A surface that mixes exposed hydrocarbon with charge poses a chemical problem: a partner must cover the greasy parts without stranding polar groups that were well served by water. The site here, on an HPt domain-containing protein from Flavobacteriaceae, was such a surface, mostly helical, with aliphatic residues and tyrosines among histidines, acids and bases.

The target sequence was: MKEQPTVTEINKICGDNLNYRERLILVIKNELISEVEVYKKNISMENYIECAENVHKLKHKISVLGLEKSYELAVLFEQDLRNSDLKRKNDFDKILKSMLIFTSQL

The starting design, a 93-residue minibinder, was: SSRRRSRRGRSEEEEEEEEEEEIIKALIMAYSIVMSGRRSKRKTRDELEDRGGDYSKVIKRVLEQLESLLQVAEEPVKEKIKLLIEALRELLQ

Here is the predicted structure of the unmutated complex.
Amino acid sequence: MKEQPTVTEINKICGDNLNYRERLILVIKNELISEVEVYKKNISMENYIECAENVHKLKHKISVLGLEKSYELAVLFEQDLRNSDLKRKNDFDKILKSMLIFTSQL
Amino acid sequence: SSRRRSRRGRSEEEEEEEEEEEIIKALIMAYSIVMSGRRSKRKTRDELEDRGGDYSKVIKRVLEQLESLLQVAEEPVKEKIKLLIEALRELLQ
Repeated sequence: MKEQPTVTEINKICGDNLNYRERLILVIKNELISEVEVYKKNISMENYIECAENVHKLKHKISVLGLEKSYELAVLFEQDLRNSDLKRKNDFDKILKSMLIFTSQL
Repeated sequence: SSRRRSRRGRSEEEEEEEEEEEIIKALIMAYSIVMSGRRSKRKTRDELEDRGGDYSKVIKRVLEQLESLLQVAEEPVKEKIKLLIEALRELLQ
């Protein structure tokens, strides 16, 4: 079975405070959109050190969405980028797409 | 927003919203570091040091941010901040 995003960790953070949960989800949605756009721009400009910084920030969202295997892949991809290596880019981009789809439905 | 132009620049309401947003961002970041450390303290240390920083220095900076924000946080968020602070301190040991 392919790893999928969940709200399990979000729910642990928020407890039963629904208002806070809505605000946390809004922050996650907006930051994810912004950070993915910056990442895509830096990829297209071949600014790979900046891309590694973008991936580092995106790992926080990967973690909060419960994507443990994807987090490990992101750690490796961040290292790849610091060496101008794109071998894990396609797999990482699939993770981002899954996260964007999931968060858009929240 | 540009709609809220005042002589002081911001309303009390806008400042409260910005503080809450900063708390939420700090929680997300702290949560990520804590979860990484529970999986592997050594890998978390290596990752943080690869960014040109000292493992202890990075964690202490996040702790300072959380401790500052604890003063303005309300329950149940305040409890979660306290738990994250405790967990981050364990990672320093």

All structures were models and all effects on binding were estimates, untested by experiment. A script chose the replacements, each time altering the binder that was the current lead.

## Design 1: Ser36 and Lys80

Ser36Gly/Lys80Arg altered helices 1 and 4. The starting design could not be placed reliably on the target, so neither old residue had known partners. The variant was predicted to be a worse binder and was dropped. Its placement was also uncertain, though glycine's flexibility may have destabilized helix 1.

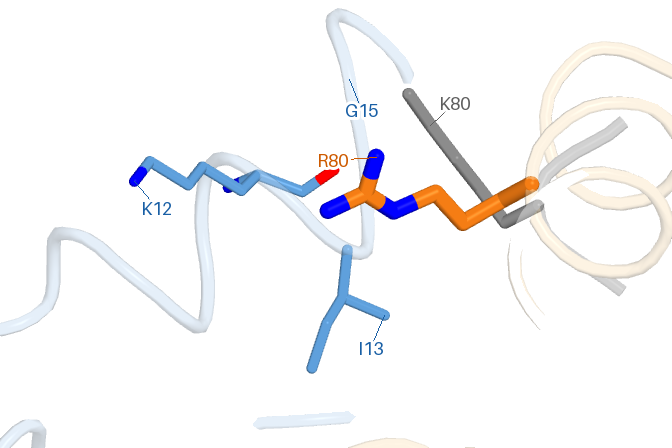
Lys80Arg near target Lys12, Ile13 and Gly15, with the old side chain gray, the new one orange and target residues blue. The close-ups each come from a single predicted structure, whose polar contacts are dashed; the text follows the consensus of the predictions, so the two can differ.

## Design 2: Val77 and Lys80

Val77Gly/Lys80Tyr changed helix 4 residues whose contacts were likewise unknown. The pair was expected to lower affinity and was not kept. No dependable binding mode emerged to explain why.

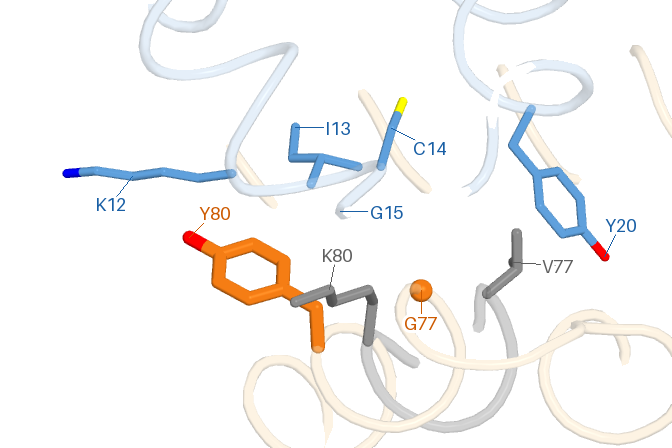
Lys80Tyr and Val77Gly with target Lys12, Ile13, Cys14, Gly15 and Tyr20.

## Design 3: Lys25, Ile28 and Glu47

Lys25Arg/Ile28Thr/Glu47Ile made two replacements in helix 1 and one in helix 2, all without established partners. The computed verdict was that binding worsened, and the start remained the current lead. With the complex still ill defined, no single replacement could be blamed.

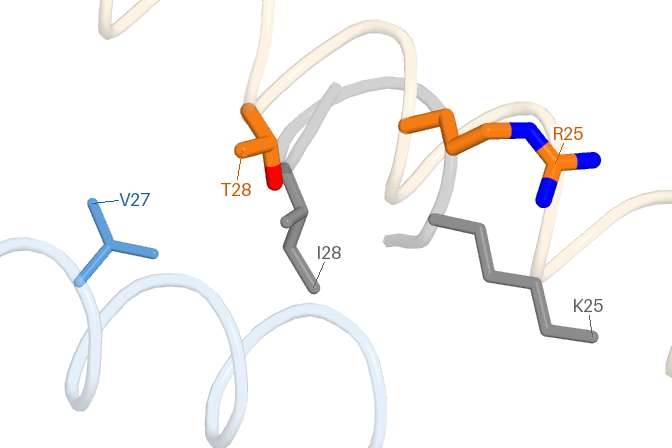
Ile28Thr and Lys25Arg with target Val27, the old binder overlaid on the new pose.

## Design 4: Glu17 and Lys25

Glu17Ala/Lys25Arg removed an acid and exchanged a base in helix 1, where contacts remained undetermined. The prediction judged this detrimental, and it was discarded. Again there was no trustworthy interface to interpret.

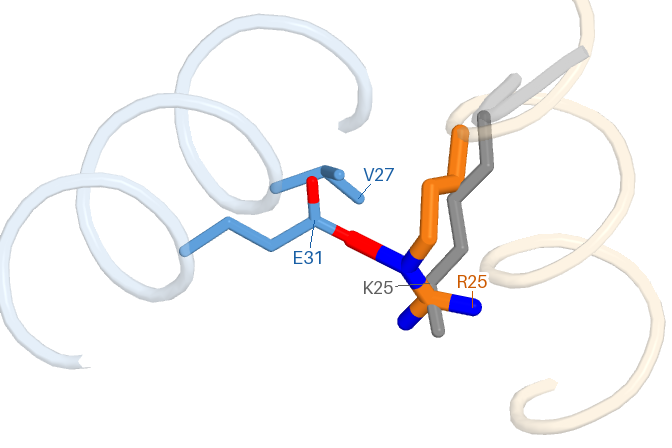
Lys25Arg with target Val27 and Glu31.

## Design 5: Met29 and Val58

Met29Ile/Val58Glu altered helices 1 and 3 of the still unplaced starting design. Afterward, the binder was predicted to hold the target more tightly, and it became the current lead. A definite interface appeared, with Ile29 against target His60 and Glu58 hydrogen-bonded to target His56 and His60. A carboxylate is a good acceptor for histidine NH groups and may have anchored the binder, although its effect was not separated from that of Ile29.

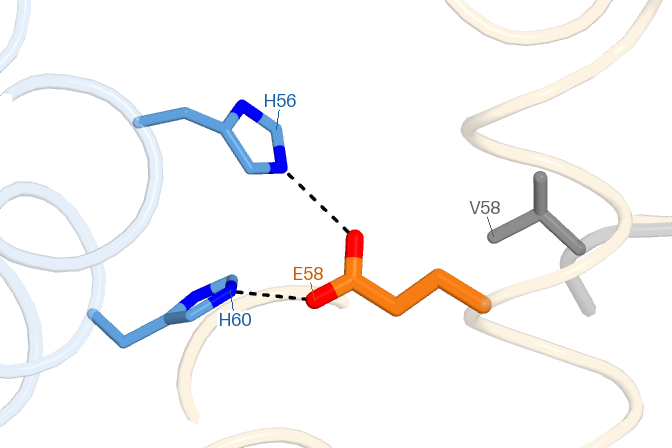
Val58Glu with target His56 and His60, the old binder overlaid on the new pose.

## Design 6: Ile28, Tyr31 and Glu58

Ile28Asn/Tyr31Lys/Glu58Asp changed helices 1 and 3. Binder Ile28 had nestled against target Leu24, Ile28 and Val64; Tyr31 had touched target Ile13 and hydrogen-bonded to Glu9; Glu58 had engaged the target histidines. The variant was predicted to be a far worse binder and was rejected. It had no reliable placement, plausibly because polar groups suited the hydrophobic surface poorly and aspartate had less reach.

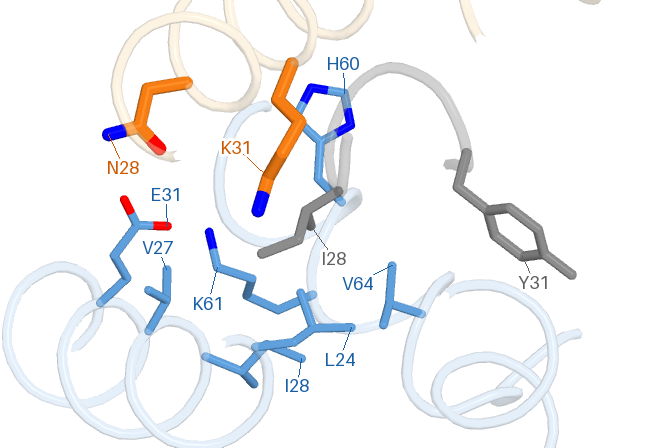
Ile28Asn and Tyr31Lys with target Leu24, Val27, Ile28, Glu31, His60, Lys61 and Val64, the variant overlaid on the earlier pose.

## Design 7: Leu27 and Tyr55

Leu27Trp/Tyr55Arg replaced a helix 1 leucine resting on target Tyr20 and a helix 3 tyrosine resting on target His56. This was expected to lower affinity sharply and was abandoned. The binding mode became uncertain; tryptophan may have been too bulky, or arginine unwelcome beside histidine.

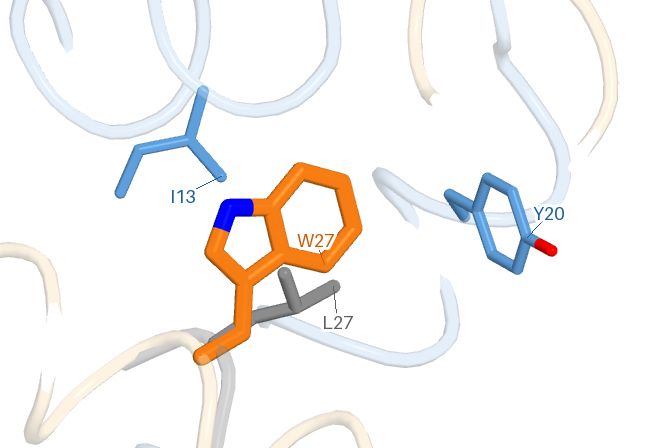
Leu27Trp with target Ile13 and Tyr20.

## Design 8: Tyr31 and Ile33

Tyr31Leu/Ile33Val shrank two helix 1 residues. Tyr31 had met target Glu9 and Ile13, and Ile33 had touched target His60. Modeled binding worsened greatly, so the current lead stood. The variant could not be positioned with confidence. Leucine, like lysine earlier, lacked tyrosine's ring and hydroxyl, suggesting that these mattered, though the shorter valine could also have contributed.

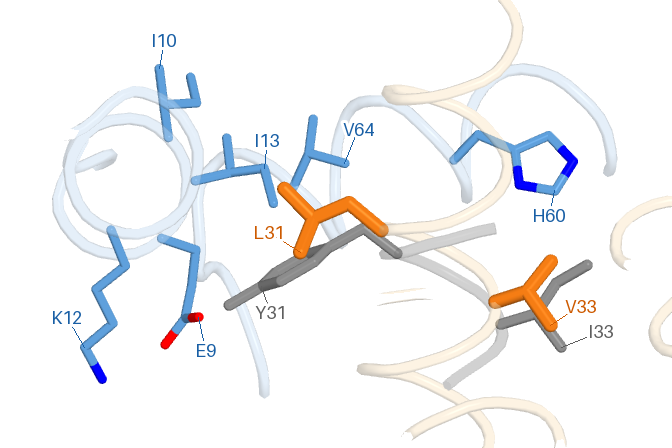
Tyr31Leu and Ile33Val with target Glu9, Ile10, Lys12, Ile13, His60 and Val64.

## Design 9: Arg7, Ser40 and Val77

Arg7Ala/Ser40Asn/Val77Tyr changed two loop residues without lasting contacts and a helix 4 valine that touched target Tyr20. The combination was predicted to be beneficial and became the current lead. The loop positions stayed uninvolved, while Tyr77 lay against target Tyr20, joined by binder Pro76. Binder Lys80 gained a hydrogen bond to the backbone of target Ile13, and Met35 reached target Glu9. The larger ring may have seated helix 4 better, although binder Ile24, Glu47 and Tyr55 lost contacts with target Tyr20, Lys59 and His56, respectively.

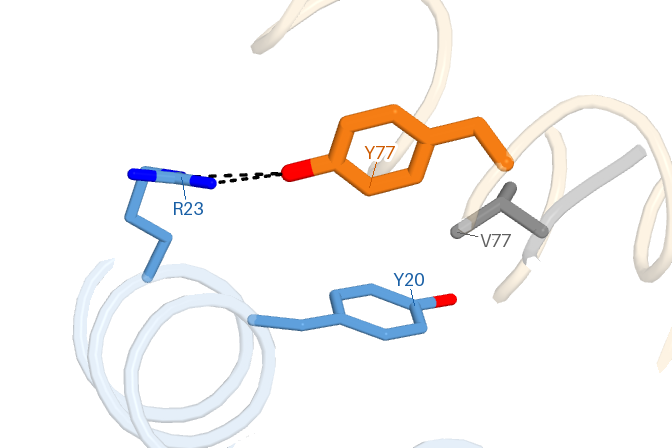
Val77Tyr with target Tyr20 and Arg23, the old binder overlaid on the new pose.

## Design 10: Glu20 and Pro76

Glu20Asp/Pro76Leu altered a helix 1 glutamate salt-bridged to target Arg23 and the helix 4 proline beside target Tyr20. The binder was predicted to hold on more loosely, and the pair was dropped. Asp20 only grazed target Arg23, probably being too short, while Leu76 met target Asn17 instead of Tyr20. Binder Met35 also left target Glu9.

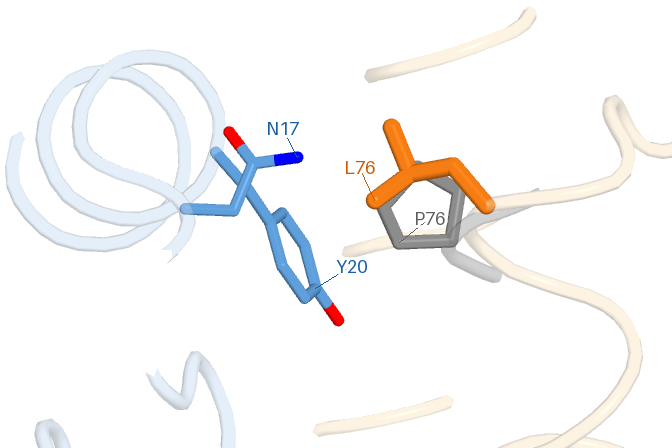
Pro76Leu with target Asn17 and Tyr20.

## Design 11: Glu20, Ile28 and Lys80

Glu20Lys/Ile28Lys/Lys80Ser replaced the helix 1 partners of target Arg23 and the Leu24 patch, plus the helix 4 lysine that met target Tyr20 and the Ile13 backbone. The variant was predicted to be a far worse binder and was discarded. No credible arrangement remained. Likely liabilities were a positive charge facing arginine, another facing hydrocarbon, and a serine too short to reach the backbone.

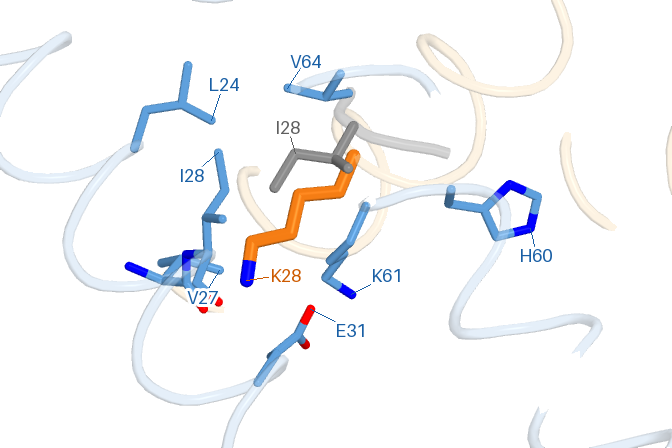
Ile28Lys with target Leu24, Val27, Ile28, Glu31, His60, Lys61 and Val64, the variant overlaid on the earlier pose.

## Design 12: Ser36 and Asp54

Ser36Met/Asp54Arg changed a helix 1 serine hydrogen-bonded to target Tyr71 and a helix 3 aspartate with no regular partner. The pair was expected to raise affinity and was carried forward. Met36 gave up the hydrogen bond but spanned target Ser63 and Tyr71, while Arg54 formed a salt bridge with target Glu53. Binder Ile33 and Glu58 renewed contacts with target His60. These gains apparently outweighed placing binder Arg54 near target Arg82 and binder Arg39 near target Lys12.

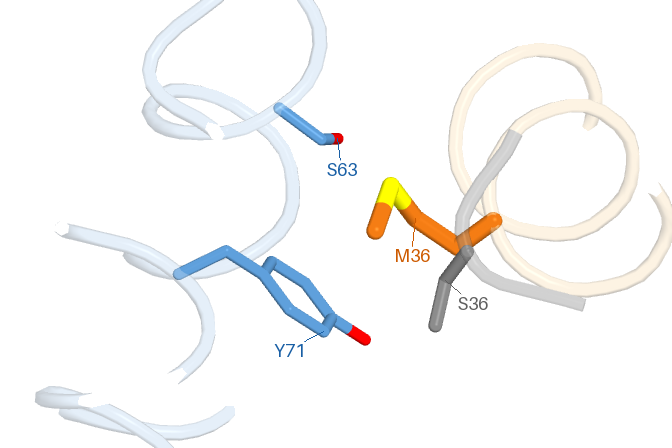
Ser36Met with target Ser63 and Tyr71.

## Design 13: Leu69 and Tyr77

Leu69Phe/Tyr77Lys altered a helix 3 leucine without steady target contact and the helix 4 ring against target Tyr20. The computed verdict was worsened binding, and neither replacement was kept. Phe69 found no partner, and Lys77 scarcely reached target Tyr20. Binder Ile24, Glu47 and Tyr55 recovered their earlier contacts, seemingly too little compensation for the lost aromatic packing.

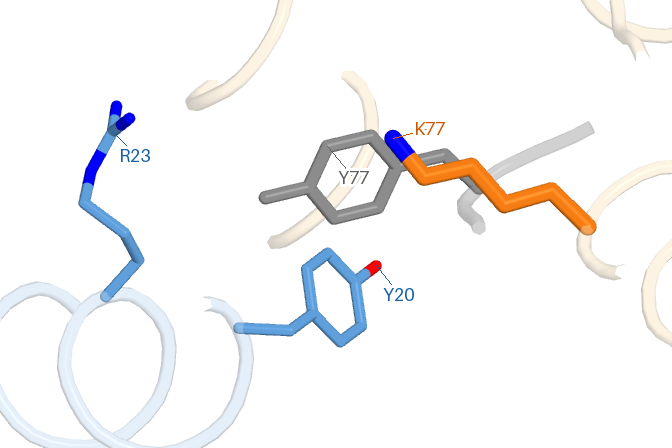
Tyr77Lys with target Tyr20 and Arg23.

## Design 14: Lys25, Met35 and Glu58

Lys25Gln/Met35Phe/Glu58Asp changed helix 1 residues touching target Glu31 (Lys25) and target Glu9 and Ser63 (Met35), along with the histidine-binding acid of helix 3. The prediction was strongly detrimental, and the variant was rejected. Gln25 hydrogen-bonded to target Glu31, Phe35 touched only Glu9, and Asp58 kept His56 but lost His60. Binder Arg54 also met target His56. Aspartate was probably too short to bridge the histidines, though these modest shifts did not fully explain so large a decline.

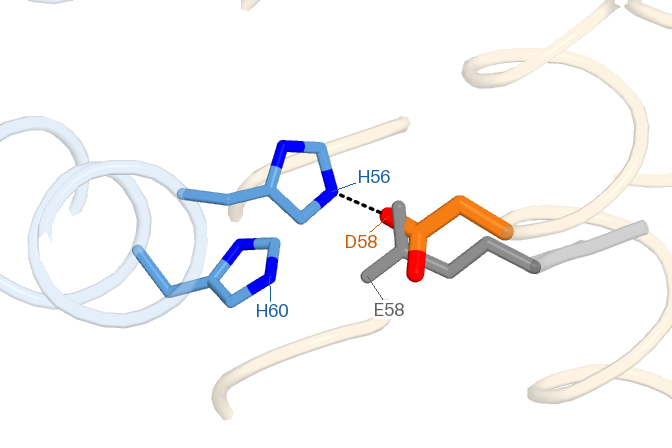
Glu58Asp with target His56 and His60.

## Design 15: Arg39 and Arg51

Arg39Lys/Arg51Gln replaced an uninvolved loop arginine at 51 and a helix 1 arginine that formed salt bridges with target Glu9 and Glu68 near target Lys12. The variant was predicted to hold on about as tightly as the current lead, which was retained. Lys39 kept the Glu68 bridge, and Gln51 just brushed target Gln79. Losing the attraction to Glu9 may have been offset by escaping repulsion from Lys12.

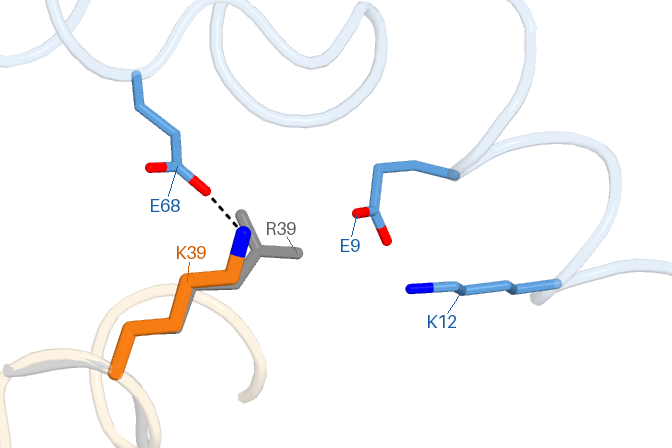
Arg39Lys with target Glu9, Lys12 and Glu68.

## Design 16: Met35 and Lys43

Met35His/Lys43Leu changed the helix 1 methionine against target Glu9 and Ser63 and a helix 2 lysine lacking a steady partner. The variant was predicted to be a better binder and was adopted. His35 hydrogen-bonded to target Glu9 and Glu68, which phenylalanine could not do, and Leu43 settled against target Tyr71, Glu72 and Val75. Binder Ser32 gained a backbone hydrogen bond with target Ser63, Glu47 paired with target Lys59, and Arg39 left target Glu9 and Lys12 while keeping Glu68. Either replacement, or both, could have supplied the benefit.

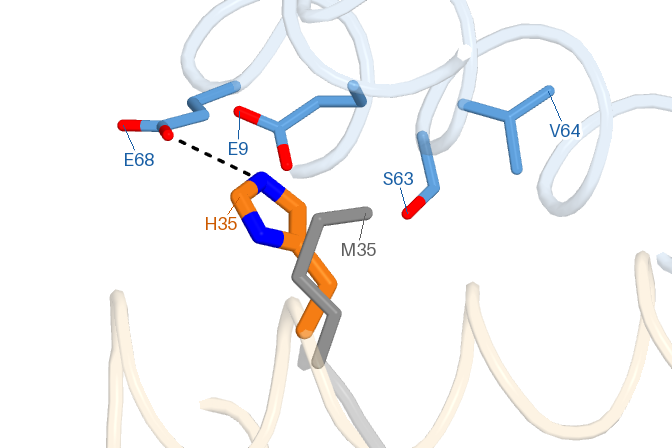
Met35His with target Glu9, Ser63, Val64 and Glu68.

## What the predictions favored

Design 16 was best overall, with a confidently modeled interface and far better predicted binding than the start. It carried Arg7Ala/Met29Ile/Met35His/Ser36Met/Ser40Asn/Lys43Leu/Asp54Arg/Val58Glu/Val77Tyr.

Its sequence was: SSRRRSARGRSEEEEEEEEEEEIIKALIIAYSIVHMGRRNKRLTRDELEDRGGRYSKEIKRVLEQLESLLQVAEEPYKEKIKLLIEALRELLQ

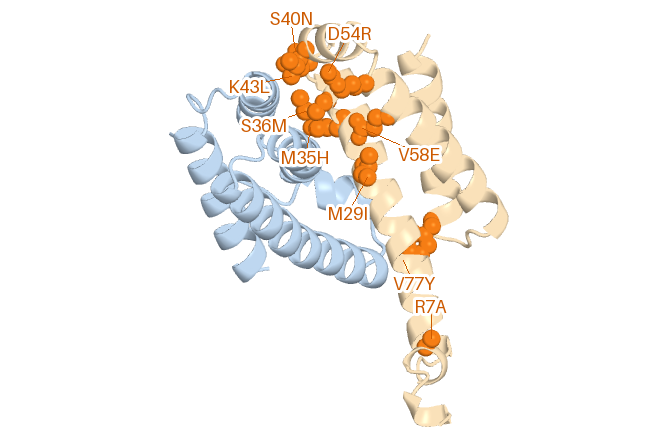
The final complex, with the target pale blue, the binder pale orange and side chains differing from the start as orange spheres.

Because replacements came in groups, each positional preference remained an inference. The predictions favored hydrophobic side chains along binder helix 1: Ile24 and Ile28 on the patch around target Leu24 and Val27, Ile29 and Ile33 against target His60, and Met36, with Leu43 of helix 2, at target Tyr71. Binder Leu27, Pro76 and an aromatic residue at 77 covered target Tyr20.

Around this packing, the models favored polar groups with sufficient reach: binder Glu58 for target His56 and His60, Glu20 for target Arg23, and Lys80 for the target Ile13 backbone. Hydrogen-bond donors at binder 31 and 35 suited target Glu9, and either arginine or lysine at 39 suited target Glu68. The predictions argued against polar or charged residues at binder 28, removing the tyrosines at 31 or 77, shortening the glutamates at 20 or 58, and introducing glycine into the helices.